The target is a DUF397 domain-containing protein from Amycolatopsis.

Target sequence: MTTSPPRFADHEFRKAARSEPKQNCVRVARRDGWVEVRDDKLQGRPEYATRALRLTEADFDDYQMAVREGRQQVGHSLETVRRDSDGMYVFRHRDVPSIELEFTFDEVNAFLDGVVKGEFDLSAYAAA

Starting nanobody, numbered sequentially rather than by an antibody scheme: EVQLVESGGGLVQAGGSLRLSCVASGINIEDRRMAWYRQPPGNERDWVATIFNDYTGYADSVKGRFTVSRDNAKNTLYLQMNSLEPEDTATYYCWDFFDNIWGQGTLVTVSS

Here is the predicted structure of the unmutated complex.
């Protein structure tokens, strides 16, 4: 594992199979002990790469286990919080809360479906 | 407004069975990540079971004895509890991950 995140190429980002090909979605790349999470809605804007969440693979896999076990997604490095004012879901890194990604119910639903199906497990990236 | 209402709790002897229901309103349960939790007397709330799309997951302590399911036409989540043990005594709650909404709970007491 490197001590800093690699630069991920666009083709390294995967989305859940449940997402339609042209639907905006949560994008996840992982390699060399690091994970980066991006928001498709920001493609073509400077924020696509700068408003990205970065965490270790161990922390991401802890989040994924919590999803599969039905636990709330608080207290992990990656947090998912519903915003009551508009019903959007905010993804953020607990230790870097100034960077927030905002997703709809449908985007989160598709992402979580991919999580429970193992689509973001390390083995899924090795097979690609 | 999202509401979850549990029912079906009661007093049952060890080895018995109960089916809990959680009726949802304000959401379509089919699209939701739903879970059952339980809070034993004097203890913290523990995860019991999760259902989301085709996925189901269970705590080790209930695996093989409890089954989570849903009836989309009735917008209702179920927990079938078989081979009940006194250690299953708790208030049982249903939970909707997407809205972070809990029901009021239904008490299950398993006597020895």
């Amino acid at each position: 594992m490197t001590t800093s995140p690699p630069r991920f190429a666009d083709h390294e980002f995967r989305k859940a199979a449940r997402s339609e090909p042209k639907q905006n979605c949560v994008r996840v790349a992982r390699r060399d002990g690091w994970v980066e999470v991006r928001d498709d809605k920001l493609q073509g804007r400077p924020e696509y790469a700068t408003r990205a969440l970065r965490l270790t693979e161990a922390d991401f896999d802890d989040y994924q286990m919590a999803v599969r076990e039905g636990r709330q997604q608080v207290g992990h490095s990656l947090e998912t919080v519903r915003r009551d004012s508009d019903g959007m879901y905010v993804f953020r890194h607990r230790d870097v809360p100034s960077i927030e990604l905002e997703f709809t119910f449908d985007e989160v639903n598709a992402f979580l479906d991919g999580v429970v199906k193992g689509e973001f497990d390390l083995s899924a990236y090795a097979a690609a | 407004e999202v509401q979850l209402v549990e029912s079906g709790g009661g007093l049952v002897q060890a080895g018995g069975s109960l089916r809990l229901s959680c009726v949802a309103s304000g959401i379509n349960i089919e699209d939701r990540r739903m879970a059952w939790y339980r809070q034993p007397p004097g203890n913290e709330r523990d995860w019991v079971a999760t259902i989301f799309n085709d996925y189901t997951g269970y705590a080790d302590s209930v695996k093989g004895r409890f089954t989570v399911s849903r009836d989309n036409a009735k917008n209702t989540l179920y927990l079938q509890m078989n081979s009940l043990e006194p250690e299953d005594t708790a208030t049982y709650y249903c939970w909707d991950f997407f809205d972070n909404i809990w029901g009021q709970g239904t008490l299950v007491t398993v006597s020895s």

All structures and binding changes here are computer predictions, not laboratory measurements.

## Trial 1: Position 98

The binder's Phe98, in CDR3, nestles against target Tyr89, Phe105, Val108, Asn109 and Leu112, and its backbone hydrogen-bonds to Tyr89. What does the larger ring of p.Phe98Trp do?

Prediction: Computed binding is about the same. Tryptophan covers the same mostly hydrophobic patch, but the hydrogen bond disappears and binder Asp31 loses its packing against target Phe105. The starting design remains the parent, the best design so far, on which each trial builds.

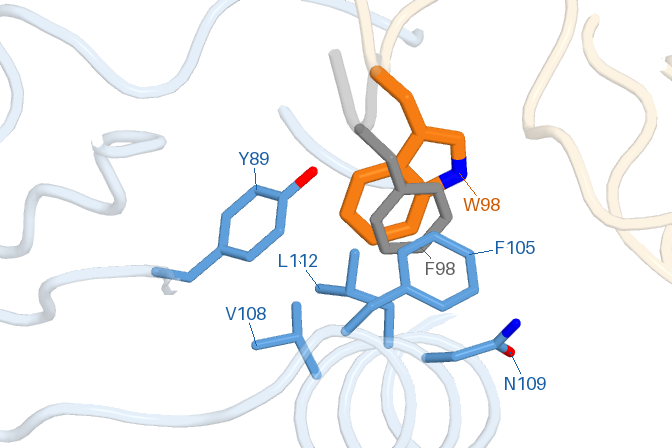
Binder p.Phe98Trp, old side chain gray and new orange, with target Tyr89, Phe105, Val108, Asn109 and Leu112 in blue. Throughout, dashed lines are the polar contacts of just the one model drawn; the text goes by what most predictions agree on, which may be fewer bonds.

## Trial 2: Positions 53 and 99

Binder Asn53, in CDR2, hydrogen-bonds to target Asp113, while Asp99 in CDR3 forms a salt bridge with target Arg82. How does p.Asn53Gln + p.Asp99His fare?

Prediction: It ranks worse, with no reliable bound pose. A longer amide may misplace the hydrogen bond, and histidine lacks the bridge's negative charge, but the effects cannot be separated.

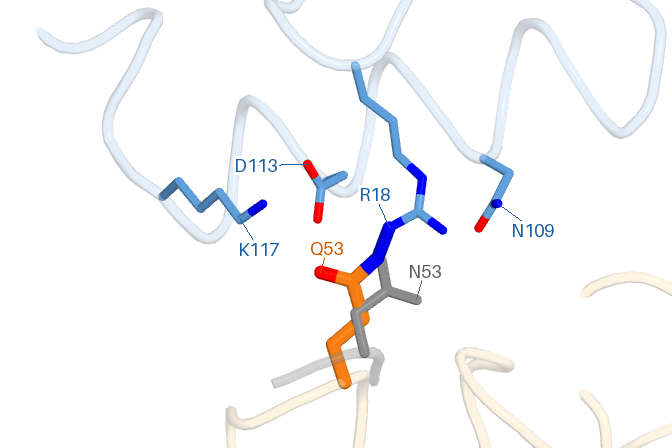
Binder p.Asn53Gln near target Arg18, Asn109, Asp113 and Lys117.

## Trial 3: Position 31

In the binder's CDR1, Asp31 rests on target Phe105 and hydrogen-bonds through its backbone to Asn109. Does p.Asp31Tyr make a difference?

Prediction: Predicted binding is essentially unchanged, so the parent stays. Tyrosine only grazes those residues, suggesting that its ring finds little useful surface here.

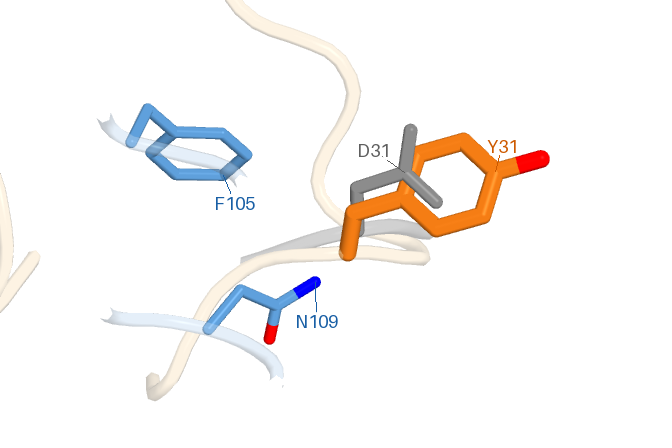
Binder p.Asp31Tyr beside target Phe105 and Asn109.

## Trial 4: Position 53

What happens when p.Asn53Thr replaces the binder amide that hydrogen-bonds to target Asp113?

Prediction: Computed binding goes down, and the binder's placement becomes uncertain. Threonine can also donate a hydrogen bond, but its shorter, branched side chain may not reach the aspartate.

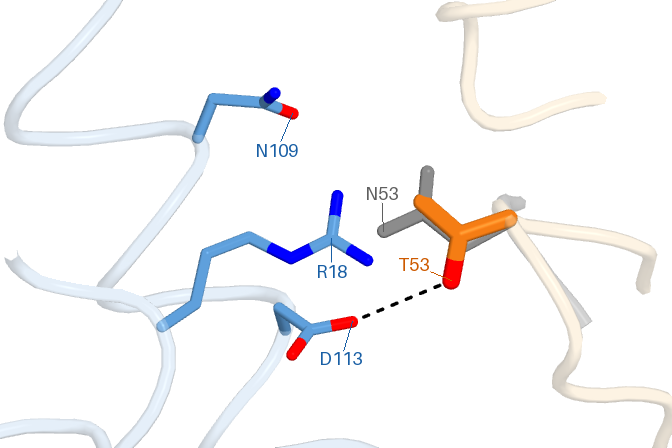
Binder p.Asn53Thr with target Arg18, Asn109 and Asp113.

## Trial 5: Positions 33 and 55

Binder Arg33, in CDR1, touches target Val67 and Gly70 and hydrogen-bonds to the backbones of Val67 and Arg71. Binder Tyr55, in CDR2, lies against target Arg68 and Val116 and bonds to the Arg68 backbone. What follows from p.Arg33Leu + p.Tyr55Gly?

Prediction: The pair is predicted to impair binding, and no dependable pose emerges. Side-chain hydrogen bonding is removed at both sites, along with an aromatic ring, so neither mutation can be singled out.

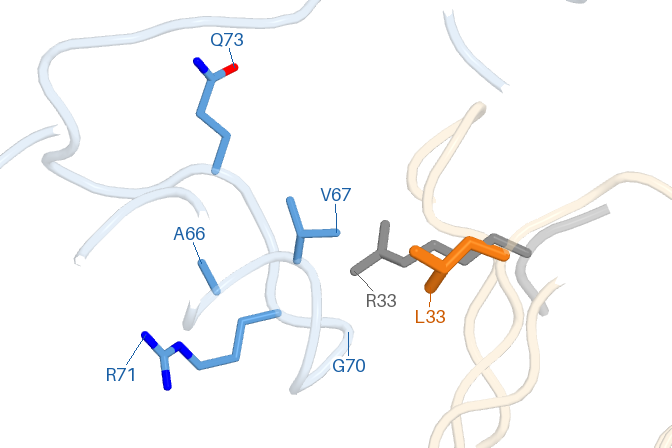
Binder p.Arg33Leu near target Val67, Gly70 and Arg71.

## Trial 6: Positions 55, 97 and 98

Binder Tyr55 meets target Arg68 and Val116, Phe97 in CDR3 touches target Gln73 and Leu112, and binder Phe98 covers the patch around target Phe105. How does p.Tyr55Leu + p.Phe97Glu + p.Phe98Tyr compare with the parent?

Prediction: Predicted binding is weaker, without a trustworthy structure. Placing a charge near hydrophobic Leu112 could be costly, although any of the mutations may contribute.

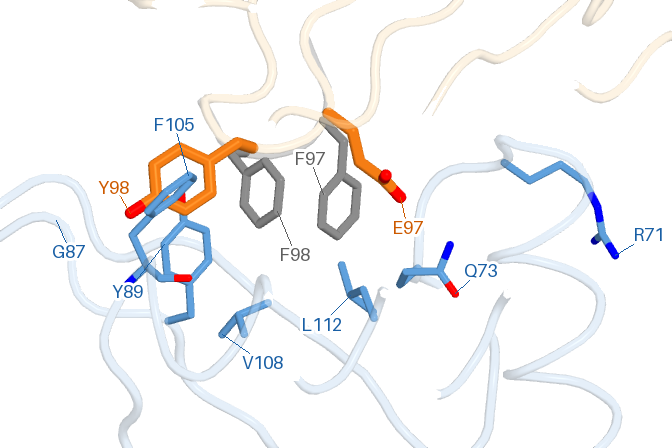
Binder p.Phe97Glu + p.Phe98Tyr overlaid on the parent's pose, near target Gln73, Tyr89, Phe105 and Leu112.

## Trial 7: Positions 33, 53 and 95

Binder Arg33 bonds to the target backbone at Val67 and Arg71, binder Asn53 bonds to target Asp113, and Trp95 in CDR3 leans on target Gln72. What is the effect of p.Arg33Pro + p.Asn53Asp + p.Trp95Ile?

Prediction: The variant ranks worse and cannot be placed with confidence. Proline may distort the binder's backbone, aspartate may repel Asp113, and isoleucine offers less surface; none of these possibilities is isolated.

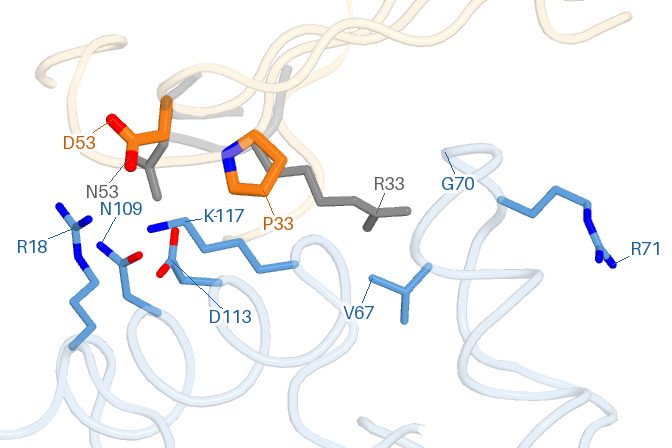
Binder p.Arg33Pro + p.Asn53Asp overlaid on the parent's pose, near target Val67, Gly70, Arg71 and Asp113.

## Trial 8: Position 52

The binder's Phe52, in CDR2, sits on a target helix at Asn109, Leu112 and Val116. What comes of adding a hydroxyl with p.Phe52Tyr?

Prediction: Computed binding drops, leaving the pose in doubt. The hydroxyl may crowd the helix or become buried without a hydrogen-bond partner.

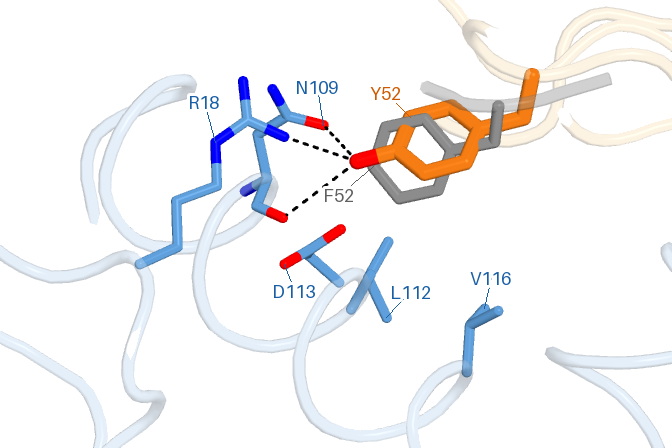
Binder p.Phe52Tyr beside target Asn109, Leu112, Asp113 and Val116.

## Trial 9: Positions 52 and 55

Binder Phe52 and Tyr55 both contact target Val116, with Tyr55 also reaching target Arg68. How does the design respond to p.Phe52Ile + p.Tyr55His?

Prediction: It ranks worse, with no convincing arrangement of the two proteins. Both replacements are smaller and might leave Val116 less well covered.

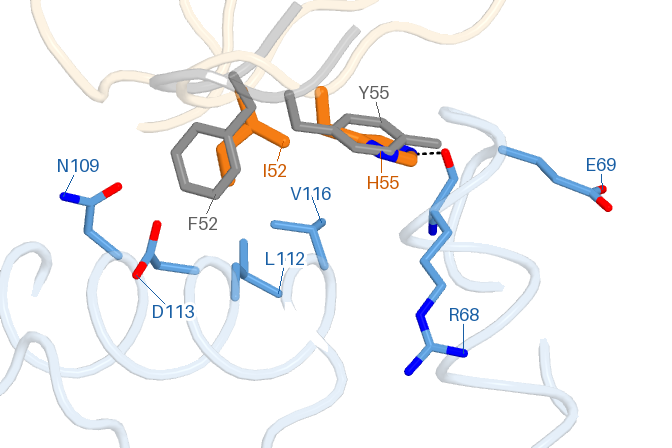
Binder p.Phe52Ile + p.Tyr55His with target Arg68, Asn109, Leu112 and Val116.

## Trial 10: Positions 31, 53 and 98

Binder Asp31 and Phe98 both contact target Phe105 and Asn109, while binder Asn53 bonds to target Asp113. What does p.Asp31Leu + p.Asn53Gly + p.Phe98Ser do?

Prediction: The combination is predicted to impair binding, and its contacts are too uncertain to read. Losing the ring at 98 or the amide at 53 is a plausible cause.

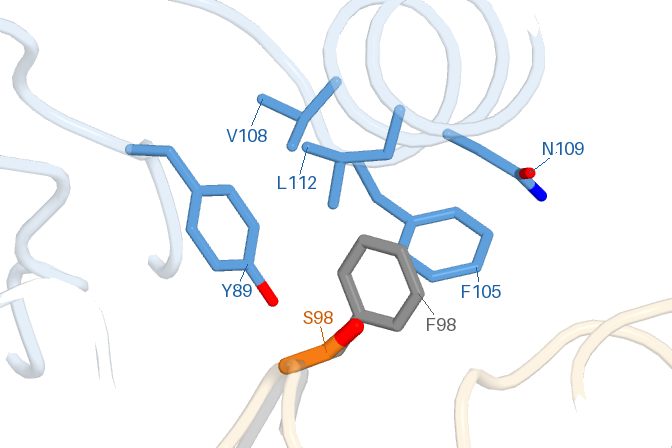
Binder p.Phe98Ser overlaid on the parent's pose, among target Tyr89, Phe105, Val108, Asn109 and Leu112.

## Trial 11: A ring at position 50

The binder's small Thr50, in CDR2, lies against Gly70 in a target loop. What happens with p.Thr50Tyr?

Prediction: Predicted binding is weaker, and the pose is unresolved. Glycine lets a partner come close to the backbone, so there may be too little room for a ring.

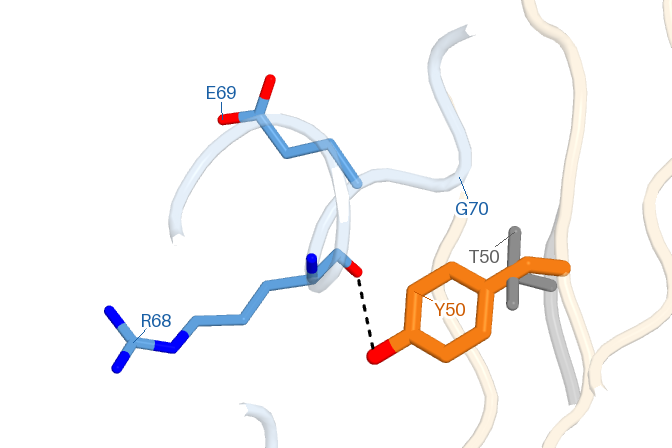
Binder p.Thr50Tyr facing target Arg68, Glu69 and Gly70.

## Trial 12: A charge at position 50

Target Gly70, which binder Thr50 touches, follows Arg68 and Glu69. How does a positive charge from p.Thr50Arg fare here?

Prediction: Computed binding goes down, again without a reliable pose. Two chemically different large residues give the same outcome, which points to limited space.

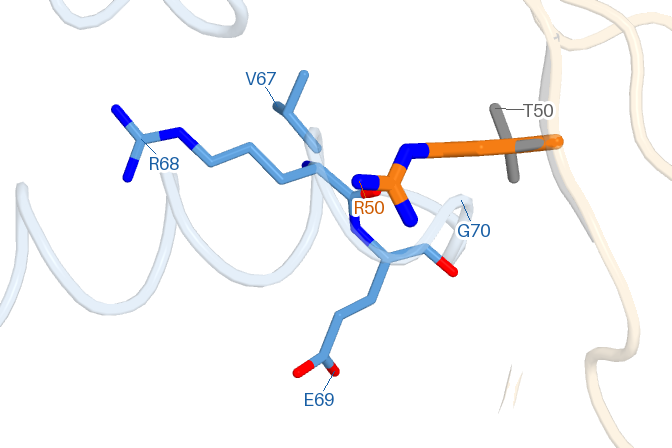
Binder p.Thr50Arg overlaid on the parent's pose, beside target Val67, Arg68, Glu69 and Gly70.

## Trial 13: Positions 32, 53 and 98

Binder Arg32, in CDR1, touches target Phe105, binder Asn53 bonds to target Asp113, and binder Phe98 spans the patch from target Tyr89 to Leu112. What results from p.Arg32Tyr + p.Asn53Tyr + p.Phe98Trp?

Prediction: Predicted binding is stronger, and all three mutations enter the new parent. Tyr32 rests on target Phe105, Tyr53 on target Arg18 and Asp113, and Trp98 on target Tyr89 and Phe105. Added aromatic surface may help. Since p.Phe98Trp alone is neutral, the gain probably involves at least one tyrosine.

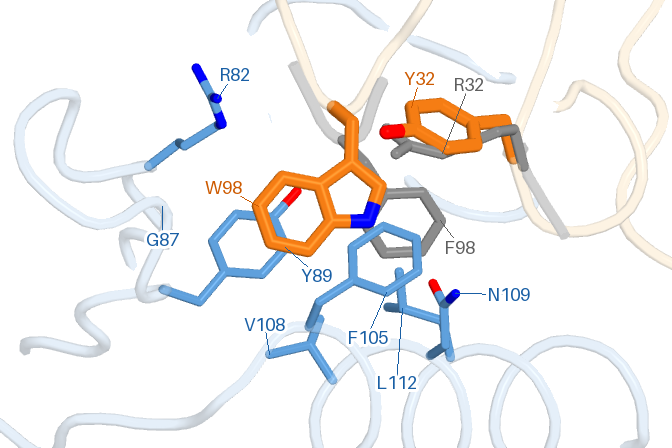
Binder p.Arg32Tyr + p.Phe98Trp near target Tyr89, Phe105, Val108 and Leu112.

## Trial 14: Positions 52 and 98

In this parent, binder Phe52 contacts target Asn109, Leu112, Asp113 and Val116, and binder Trp98 contacts target Tyr89 and Phe105. What does exchanging the rings through p.Phe52Ile + p.Trp98Ile do?

Prediction: The variant ranks far worse and has no credible pose. Isoleucine is also hydrophobic, so ring size or shape probably matters at one or both sites.

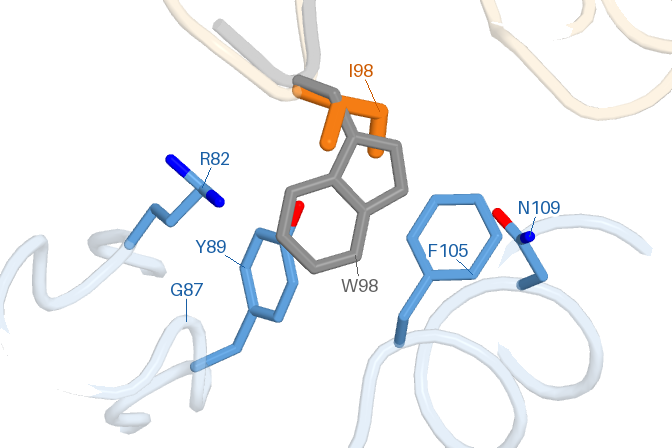
Binder p.Trp98Ile with target Arg82, Tyr89, Phe105 and Asn109.

## Trial 15: Position 33

Binder Arg33 now touches target Val67 and Gly70 and hydrogen-bonds to the Val67 backbone. What does p.Arg33Leu do by itself?

Prediction: Computed binding goes up sharply, making this the parent. Leu33 keeps the Val67 contact while the interface shifts around it. Binder Phe97 gains target Gln73, and binder Trp98 trades target Phe105 for Thr80 and Val81. In the binder's framework, Tyr37 loses a bond to the target's Gln72 backbone, and Trp47 leaves target Gly70.

A compact, uncharged side chain may better suit Val67 and its arginine-rich surroundings. The loss in trial 5 may therefore reflect p.Tyr55Gly or the different parent.

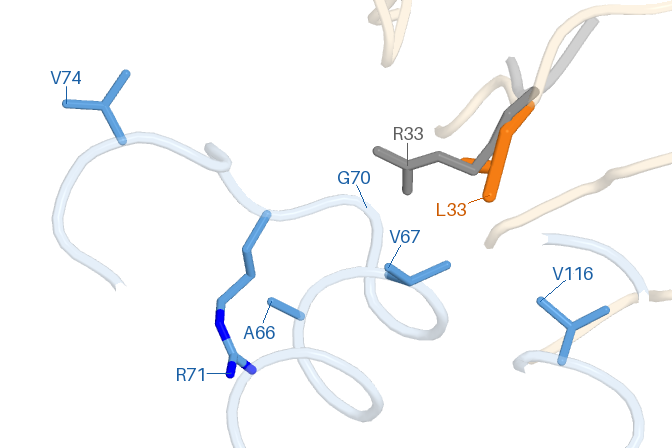
Binder p.Arg33Leu beside target Ala66, Val67, Gly70 and Arg71.

## Trial 16: Position 53 revisited

Binder Tyr53 now leans on target Arg18 and hydrogen-bonds to Asn109. What happens when p.Tyr53Asn restores the original residue?

Prediction: The ranking hardly moves, and the parent keeps Tyr53. Asparagine regains its bond to target Asp113, apparently an even exchange for the tyrosine's contacts.

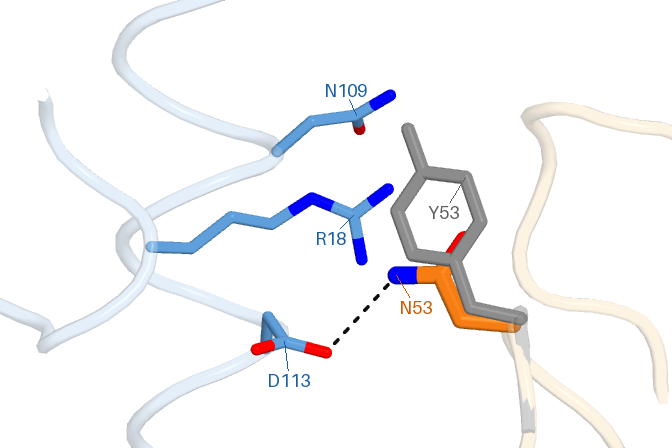
Binder p.Tyr53Asn near target Arg18, Asn109 and Asp113.

## Trial 17: Ring size at position 55

Binder Tyr55 lies across target Arg68 and Val116. How does p.Tyr55Trp compare?

Prediction: The mutation is predicted to improve binding and is carried forward. Trp55 keeps those contacts and adds a hydrogen bond to the Val116 backbone. Its indole seems well suited here, combining a broad face with an NH donor.

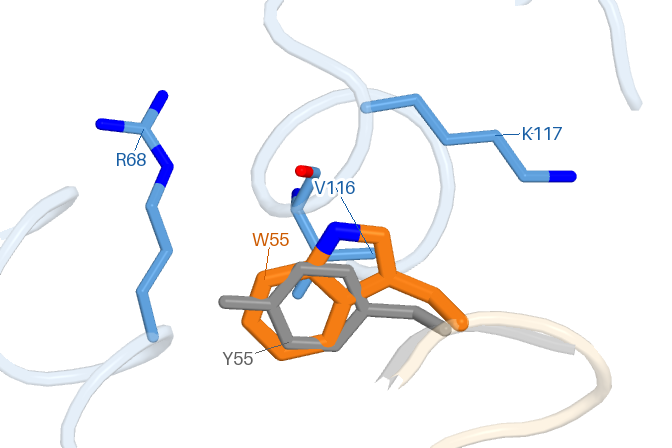
Binder p.Tyr55Trp with target Arg68, Val116 and Lys117.

## Trial 18: A charge at position 55

Binder Trp55 covers target Arg68 and Val116 and bonds to the latter's backbone. What is the effect of p.Trp55Lys?

Prediction: Predicted binding is much weaker, so Trp55 stays. Lysine retains only packing against Val116. New contacts from binder Thr50, Phe52 and Trp95 to target Gly70, Val116 and Gln72, respectively, do not compensate. The likely costs are the missing ring and a positive charge near target Arg68 and Lys117.

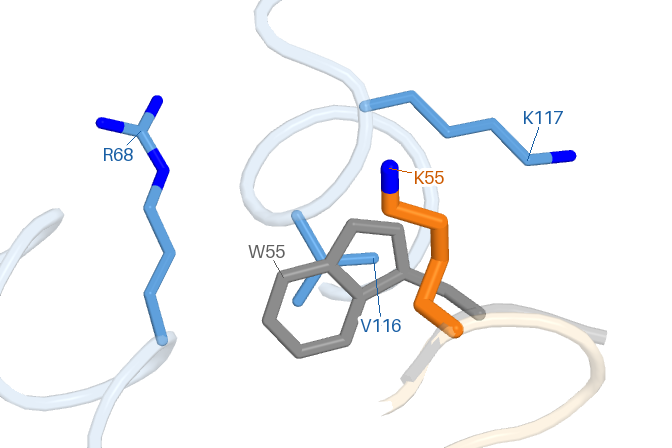
Binder p.Trp55Lys with target Arg68, Val116 and Lys117.

## Trial 19: Positions 95 and 97

Binder Trp95 sits against target Gly70 and Arg71, and binder Phe97 against target Val67, Gln73 and Leu112. What follows from p.Trp95Phe + p.Phe97Ser?

Prediction: The pair ranks better and is kept. Phe95 only brushes Gly70 and Arg71, while Ser97 forms backbone-mediated hydrogen bonds with Gln73. Binder Trp98 gains packing against target Gln72 and a backbone bond to Gln73, and binder Leu33 picks up packing against target Val67. Binder Tyr37 and Trp47 lose their bonds to the target backbone at Gly70 and Glu69. Smaller side chains may let CDR3 settle closer to this loop, though neither mutation is tested alone.

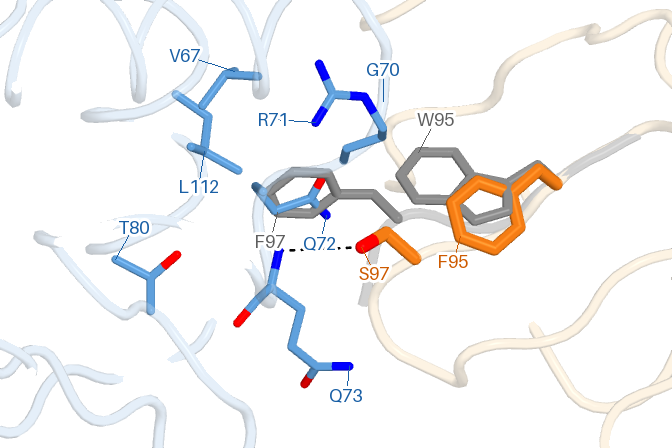
Binder p.Trp95Phe + p.Phe97Ser near target Val67, Gly70, Arg71, Gln72, Gln73 and Leu112.

## What this target wants

The best design is p.Arg32Tyr + p.Arg33Leu + p.Asn53Tyr + p.Tyr55Trp + p.Trp95Phe + p.Phe97Ser + p.Phe98Trp. It ranks far better than the start and has a confidently predicted interface.

Its sequence: EVQLVESGGGLVQAGGSLRLSCVASGINIEDYLMAWYRQPPGNERDWVATIFYDWTGYADSVKGRFTVSRDNAKNTLYLQMNSLEPEDTATYYCFDSWDNIWGQGTLVTVSS

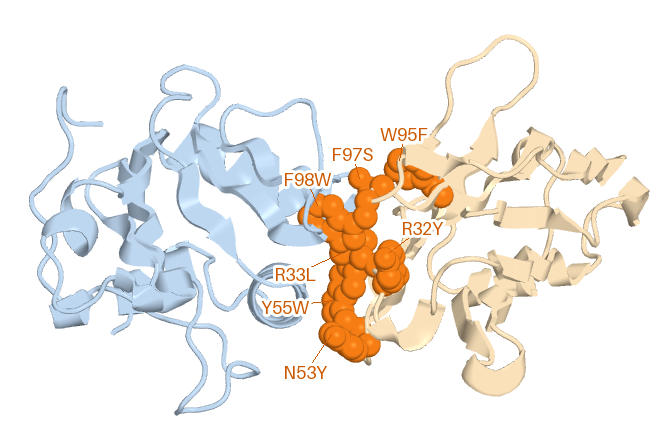
The final complex, with the target pale blue, the binder pale orange and side chains that differ from the start as orange spheres.

The clearest predicted preferences come from single mutations: leucine at binder position 33, against target Val67, and tryptophan at 55, across target Arg68, Val116 and Lys117. Along the target's helix, the predictions favor keeping binder Phe52 against Asn109 and Leu112, while binder Asp31 and Tyr32 cover target Phe105. Position 53 accepts tyrosine or asparagine, both able to hydrogen-bond to that helix.

In CDR3, the favored design pairs Phe95 with a small, polar Ser97 that bonds to target Gln73. Binder Trp98 lies between that target loop, the strand residues Thr80, Val81, Arg82 and Tyr89, and the helix residues Val108 and Leu112. These choices are supported only in combination. Binder Asp54 and Asp99 form modelled salt bridges with target Lys117 and Arg82, although Asp54 also sits near the like-charged target Asp113.

The predictions disfavor bulky residues at binder position 50, tyrosine at 52, threonine at 53, lysine at 55, and removing the rings at 52 and 98 together.